The target is an ATPase from Terriglobus albidus, possibly just one domain of it: MMHHAMAQTSTAAVQEGNAHVVNTFRFEIAAPMAQVAPLFAPEAERRWAGEHWNPVFAYPQPGSDVQGAVWTIRHGDVDSVWVNTLFDVAGGRMQYVAVVGTQFTMTVDVRVTALQDRRTAVEVTYARTALDRGVNQRVIELGRHDRESGPEWQHGIETALGLQQK

The starting design is a 78-residue minibinder with three helices: SAEEFLRQLRRILRRARAVRRDHRRNGGDIEEARQQLRPLLRELDRVKARAKAEGLYNDALDSAYLDVYFLIYGFFKF

Structure prediction before any mutation:
Amino acid sequence: MMHHAMAQTSTAAVQEGNAHVVNTFRFEIAAPMAQVAPLFAPEAERRWAGEHWNPVFAYPQPGSDVQGAVWTIRHGDVDSVWVNTLFDVAGGRMQYVAVVGTQFTMTVDVRVTALQDRRTAVEVTYARTALDRGVNQRVIELGRHDRESGPEWQHGIETALGLQQK
Amino acid sequence: SAEEFLRQLRRILRRARAVRRDHRRNGGDIEEARQQLRPLLRELDRVKARAKAEGLYNDALDSAYLDVYFLIYGFFKF
């Protein structure tokens, strides 16, 4: 049990019909909010979200992190279409919504809060909704991954900011 | 045949599940899991492409493909 720097909140309601799962995870970054908050956006995430985050912008062109940006990500034959529905860096609120093929939708909601000693608290809520009952188990399983994502997000961001993890 | 492609997809699924088990059991580095999953993802795409080229890609193969794809996707996606 090496890194438990997070509190997790989960809503495990499998309703009759299409699955809808909501999971929240939290972590801290040893950097001021002004450096951390802008990282939760499609272009900025290229620095830390990994090799499969390759947004192709429909708006704006050239691509930039603005509210209302629209991009696609392709991984194999599955496309996702994303919208940057809320981009309020000064207020510490960022949100993106995606439709992943014909499988499910997702919402990524990020709240950041300035802490003492030049630290930032990050809270991320993933909501996924199956678009078909045959996809329910995939959505439930992805929700399990979502719940455990805090250490990975923290590590990616720390690496991108040049912060050393002991 | 379509059955041969389905067997190939099931073999990829078993290998991907083994990587996931290993990662969960050992509290492992996610990048180690990703390194093992990348070739499986490439193999998955090749199997689908060949099945399509032979005119054998069907709903059963598509379902098997998506099961593998979303298992692997869980390790790479935000």
């Amino acid at each position: 049990m090496m890194h438990h720097a997070m509190a997790q909140t989960s809503t495990a309601a499998v309703q009759e019909g299409n699955a809808h799962v909501v999971n929240t995870f939290r972590f801290e970054i040893a950097a001021p909010m002004a450096q951390v908050a802008p990282l939760f956006a499609p272009e900025a995430e290229r620095r830390w979200a990994g090799e499969h985050w390759n947004p192709v912008f429909a708006y704006p062109q050239p691509g930039s992190d603005v509210q209302g940006a629209v991009w696609t990500i392709r991984h194999g034959d599955v496309d996702s279409v994303w919208v940057n529905t809320l981009f309020d860096v000064a207020g510490g609120r960022m949100q993106y919504v995606a439709v992943v093929g014909t499988q499910f939708t997702m919402t990524v909601d990020v709240r950041v809060t300035a802490l003492q000693d030049r630290r930032t608290a990050v809270e991320v809520t993933y909501a996924r909704t199956a678009l078909d009952r045959g996809v329910n188990q995939r959505v439930i399983e992805l929700g399990r991954h979502d719940r455990e994502s805090g250490p990975e997000w923290q590590h990616g961001i720390e690496t991108a900011l040049g912060l050393q993890q002991k | 045949s379509a059955e041969e492609f389905l067997r190939q997809l099931r073999r990829i699924l078993r290998r991907a599940r083994a990587v996931r088990r290993d990662h969960r059991r050992n509290g492992g580095d996610i990048e180690e899991a990703r390194q093992q999953l990348r070739p499986l993802l490439r193999e998955l795409d090749r199997v689908k492409a060949r099945a399509k080229a032979e005119g054998l890609y069907n709903d059963a193969l598509d379902s098997a493909y998506l099961d593998v794809y979303f298992l692997i996707y869980g390790f790479f996606k935000f």

The site on the target combines aromatic and aliphatic residues, including W48, W53, V100, F104 and W153, with histidines, the basic R138 and many acids, among them E51, D77, E141, E148 and E152. All structures and binding effects described here are computed predictions, not experimental findings. Every replacement is made in the binder, and each mutant is compared with the template, the best design so far.

What does F76→Y do, given that this phenylalanine in helix 3 rests against the target's H52? The mutant comes out ahead in the prediction and becomes the template. Tyrosine keeps the old contact and also reaches target E51, so a ring with a polar tip probably suits this partly charged surface.

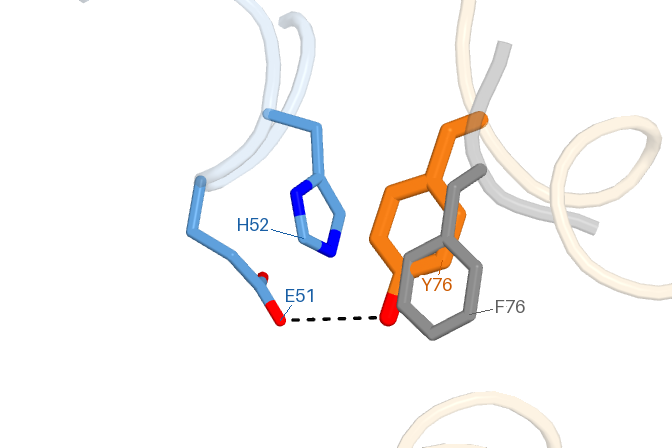
F76→Y beside target E51 and H52, with the old side chain in gray, the new one in orange and target residues in blue. Here and below, any dashes link polar atoms that lie close in one sampled model; a bond that most other predictions lack is treated as absent in the text.

How does R20→Y + H23→R + G74→H fare? Binder R20 forms a salt bridge with target E141, H23 has no steady partner, and G74 makes a backbone hydrogen bond to target H145. Predicted affinity is much higher, and all three replacements are kept. Y20 lies against target H145, R23 pairs with target E152 and bonds to nearby backbone, and H74 meets target L142 and H145 while hydrogen-bonding to D146. Binder R17 takes over the bridge to E141. Filling space and matching charge plausibly both help, but no single replacement can be credited.

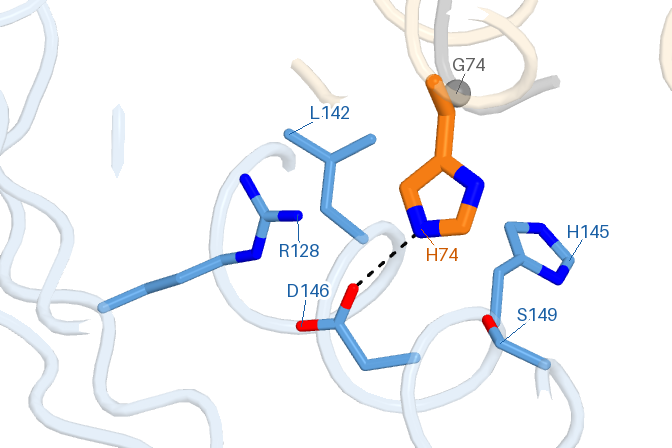
G74→H among target R128, L142, H145, D146 and S149.

Binder L41 only grazes target H52, while D67 forms a salt bridge with target R138. What follows from L41→M + D67→Q? This mutant falls behind in the prediction. Methionine settles against H52, but glutamine makes only glancing contact with target R138 and E141. The lost charge pair may outweigh the added packing, although the two effects are not separated.

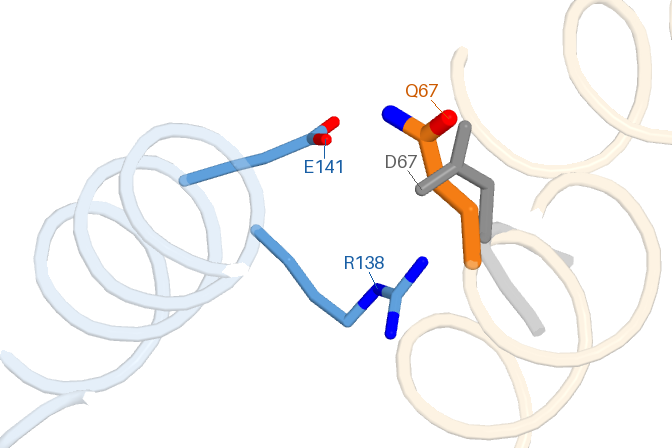
D67→Q near target R138 and E141.

What about D62→R + K77→L? Binder D62 has no lasting contact, whereas K77, in the terminal loop, lies among target W48, A49, W53 and W153, pairs with E45 and hydrogen-bonds to Y96. The pair comes out ahead in the prediction and is carried forward. Leucine gives up the polar links but keeps the nonpolar contacts, and R62 just brushes target Q103. Leucine may suit the tryptophans better, and arginine may suit an acidic neighborhood; either could account for the gain.

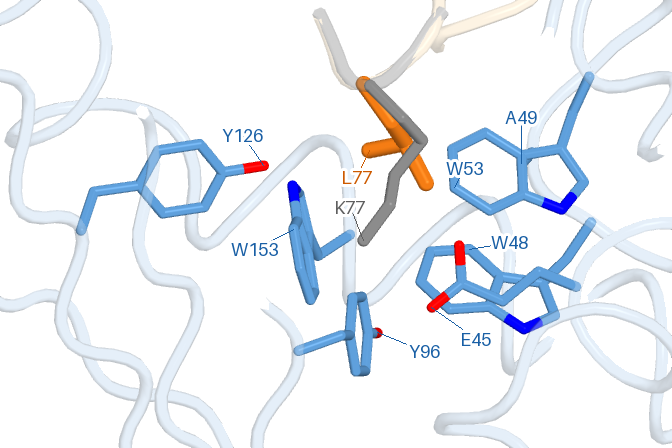
K77→L with target E45, W48, A49, W53, Y96, Y126 and W153.

Does R62→L matter, when the arginine only skims target Q103? Predicted affinity is much lower. Leucine finds no steady partner, binder Y65 loses touch with target D77, and binder R23 loses its bridge to target E148. Direct contacts at position 62 do not explain so large a change, though longer-range attraction to the acidic site might.

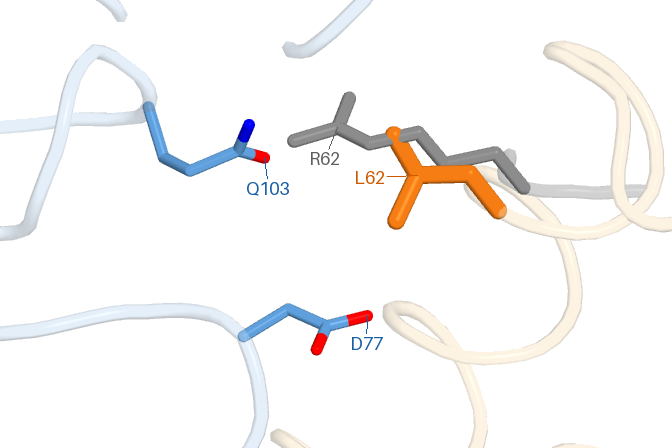
R62→L near target D77 and Q103.

Binder R34, in helix 2, hydrogen-bonds to the backbone of target A49. Where does R34→K land? It lands far behind the template in the prediction. Lysine retains the charge but holds no steady contact, suggesting that arginine's reach and hydrogen-bonding geometry matter here.

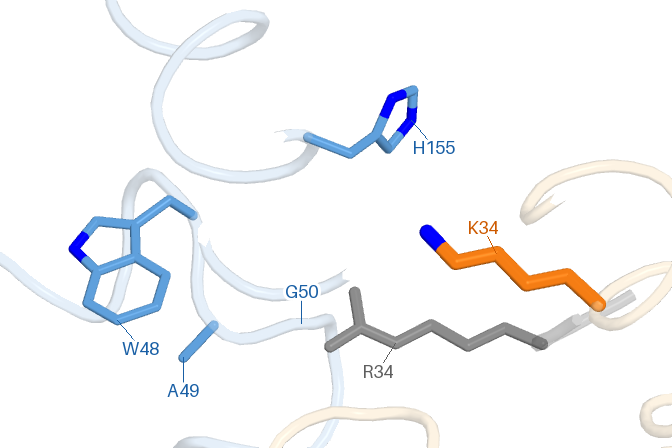
R34→K with target W48, A49, G50 and H155.

What happens with L71→Q, at a helix 3 leucine that leans on target E141? Modelled affinity drops sharply. Glutamine scarcely reaches target E141 and H145, and binder R23 lets go of target E148, although new links to target D77 appear. Leucine's nonpolar bulk may help seat the helix in a way that an amide cannot.

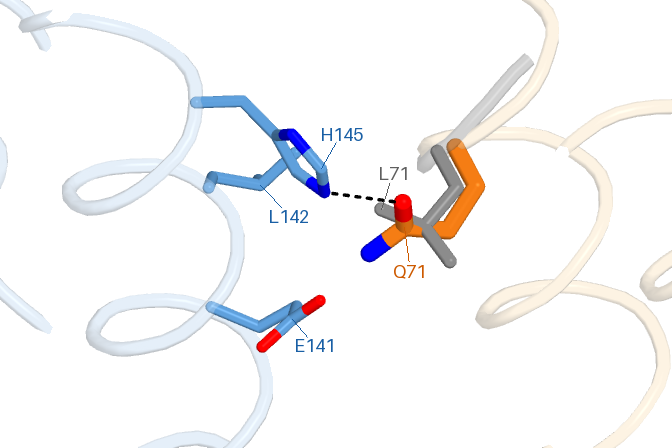
L71→Q beside target E141, L142 and H145.

How does R34→M + F70→A + Y73→H compare? Binder R34 bonds to target A49, F70 nestles among target V78, V100, Q103, F104, R138 and L142, and Y73 meets target H52 and H75. The mutant comes out far behind in the prediction. It cannot be placed reliably on the target, so its contacts are unknown. Removing a large ring from a mostly hydrophobic pocket is a likely cost, but all three replacements could contribute.

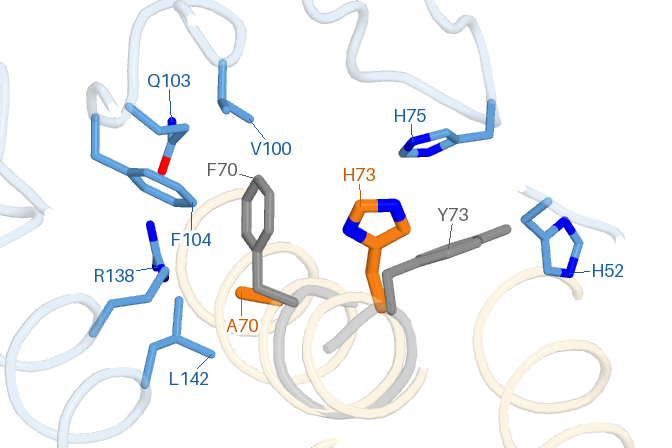
F70→A + Y73→H, overlaid on the template's pose, with target H52, H75, V100, Q103, F104, R138 and L142.

Binder R23 forms salt bridges with target E148 and E152, while Y76 lies along target G50, E51 and H52 and hydrogen-bonds to E51. What is the effect of R23→Y + Y76→F? The result is a much lower predicted affinity. Y23 touches E152 without a charge to pair with it, and F76 stays against E51 and H52 without the hydrogen bond. Both replacements remove polar links to acids, which probably explains the decline.

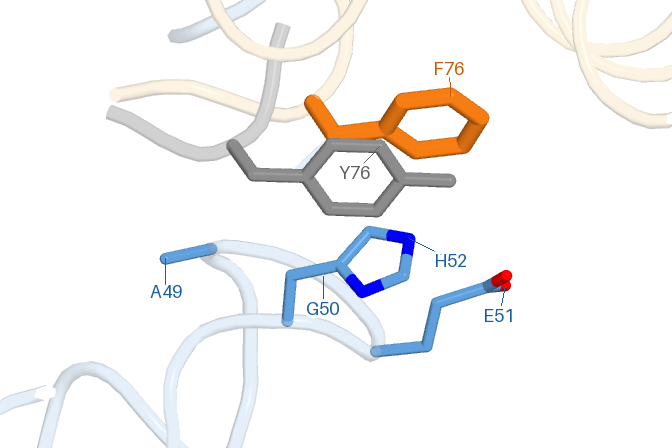
Y76→F alongside target A49, G50, E51 and H52.

What comes of R38→A, where the helix 2 arginine pairs with target E51? The prediction puts this mutant far behind. Alanine makes no lasting contact, and binder Y76 also loses its packing against E51. The salt bridge may both attract the target and hold the glutamate in place for the tyrosine.

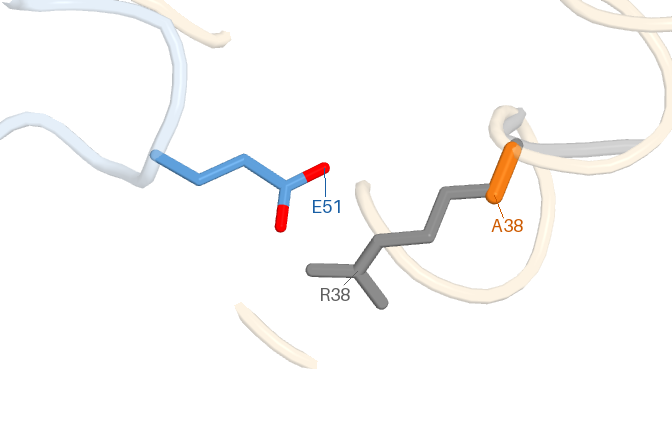
R38→A opposite target E51.

Binder D67 forms its salt bridge with target R138 from helix 3. How does D67→L turn out? Predicted affinity is far lower, and no dependable binding arrangement emerges. Together with the earlier glutamine mutant, this suggests that R138 needs a negative partner here, which a hydrocarbon of similar size cannot supply.

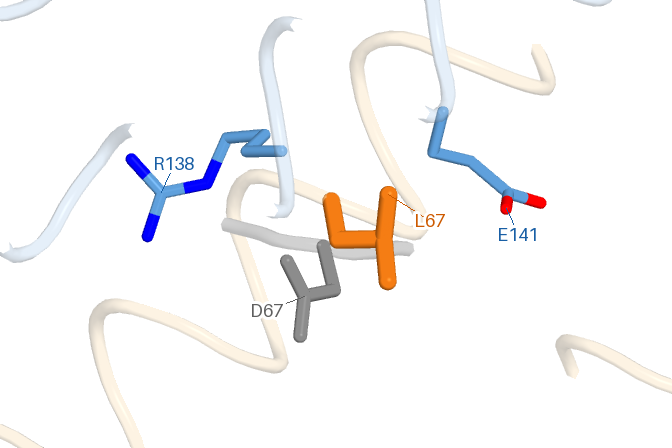
D67→L with target R138 and E141.

What does F70→L + L77→E do, with F70 in the pocket around target V100 and F104, and L77 against target W48, A49, W53 and W153? It trails the template by a wide margin in the prediction. The binder shifts, leaving L70 against target H75 and E77 bonded to the backbone of target H52 and W53. Both hydrophobic patches lose contacts, and the new hydrogen bonds apparently do not compensate.

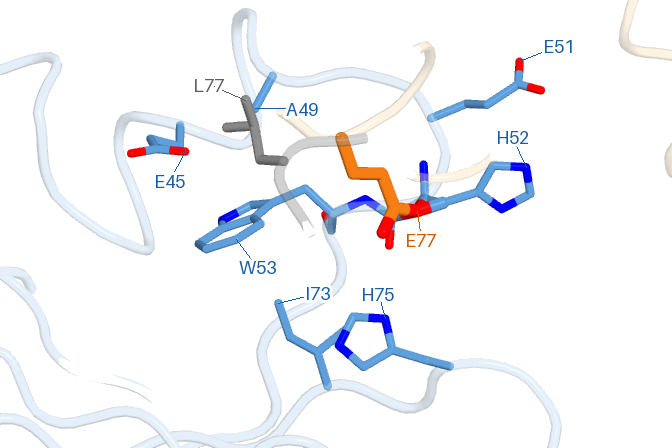
L77→E among target E45, A49, E51, H52, W53, I73 and H75.

Where does R23→Y + Y69→L + L77→K stand? Binder R23 pairs with target E148 and E152, Y69 touches target H75 and V78 and hydrogen-bonds to H75, and L77 sits among the target's tryptophans. Predicted affinity is lower. Y23 merely grazes target P151 and E152, L69 keeps the packing without the hydrogen bonds, and K77 regains the bridge to target E45. Binder R24 picks up E148. These new bridges may soften the loss, but the individual effects remain unresolved.

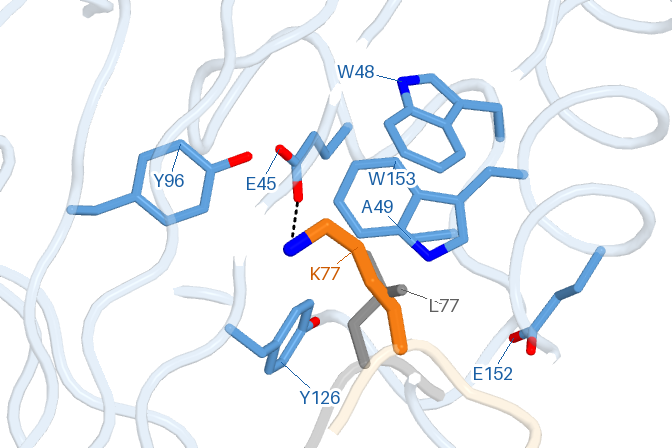
L77→K with target E45, W48, A49, Y96, Y126, E152 and W153.

Binder R23 bridges two target glutamates, K48 pairs with target D77, and R62 lightly touches target Q103. What results from R23→N + K48→P + R62→I? The mutant comes out well behind in the prediction, with a large loss. The binder moves, N23 and I62 have no steady partners, and P48 hardly reaches D77. Removing three positive charges probably weakens attraction, and proline may also distort helix 2.

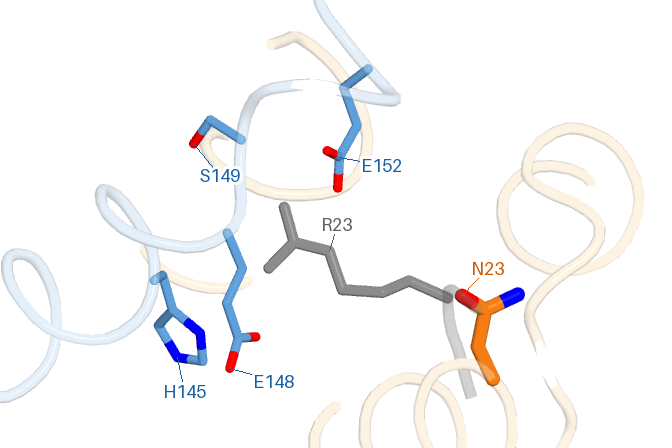
R23→N near target H145, E148, S149 and E152.

How does L71→R fare, given that the leucine rests against target E141? Computed affinity is much lower. Arginine makes only marginal contact with the glutamate and the binder shifts, separating its R17 from E141 and its Y20 from target H145. As with glutamine, a polar side chain seems to disturb the fit, even with an opposite charge nearby.

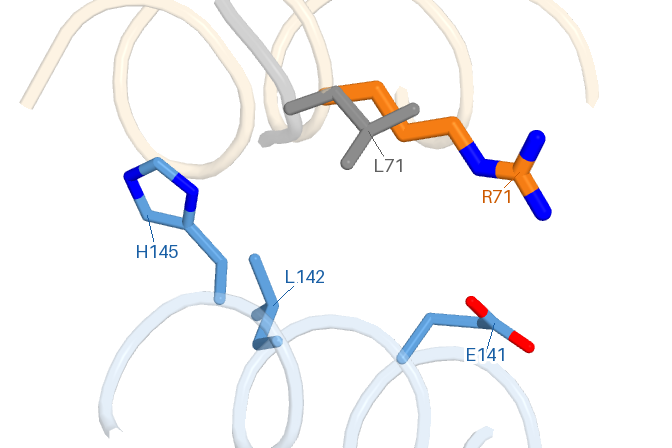
L71→R beside target E141, L142 and H145.

What about R34→Y, which replaces the arginine bonded to the backbone of target A49? This mutant finishes far behind in the prediction. Tyrosine finds no stable contact, and binder Y76 loses touch with target G50. Like lysine, it appears unable to reproduce arginine's link to the backbone.

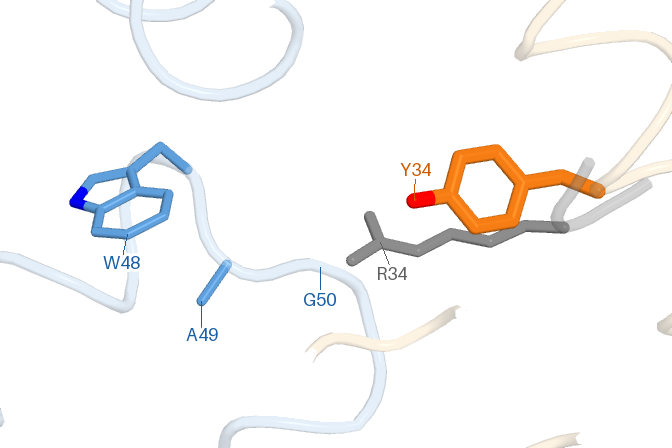
R34→Y near target W48, A49 and G50.

The best design overall, far ahead of the start in the prediction, carries R20→Y + H23→R + D62→R + G74→H + F76→Y + K77→L: SAEEFLRQLRRILRRARAVYRDRRRNGGDIEEARQQLRPLLRELDRVKARAKAEGLYNDALRSAYLDVYFLIYHFYLF

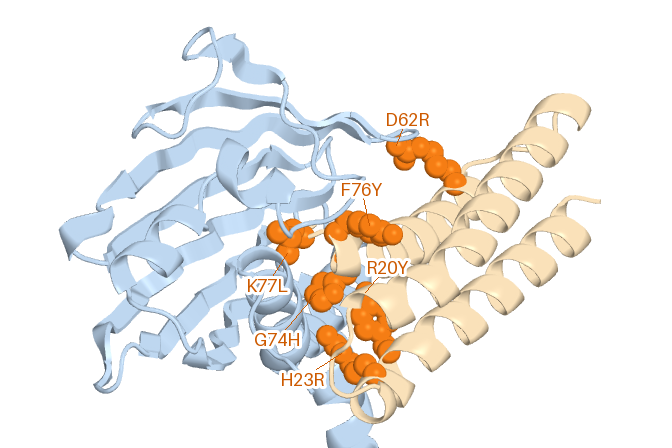
The whole final complex, with the target in pale blue, the binder in pale orange and side chains that differ from the start as orange spheres.

Against this target, the predictions favor a binder whose third helix and terminal loop supply most of the packing. Binder F70 fills the pocket by target V100 and F104, L77 and F78 meet the target's tryptophans, and position 71 does best as leucine. Rings that can also hydrogen-bond appear to suit binder positions 69, 74 and 76, although only the tyrosine at 76 is tested alone.

Around this core, the predictions favor positive binder residues facing the acids: arginine at 38 and, on evidence from combined replacements, arginine at 23 and lysine at 48. They also favor arginine at 34 for its bond to the target's backbone, arginine at 62 despite its faint contact, and aspartate at 67 opposite target R138. They disfavor neutralizing these charges, treating lysine as equivalent to arginine at 34, and making position 71 polar. Shrinking F70, placing an acid at 77 and putting proline in helix 2 also look worth avoiding, though each is seen only alongside other replacements.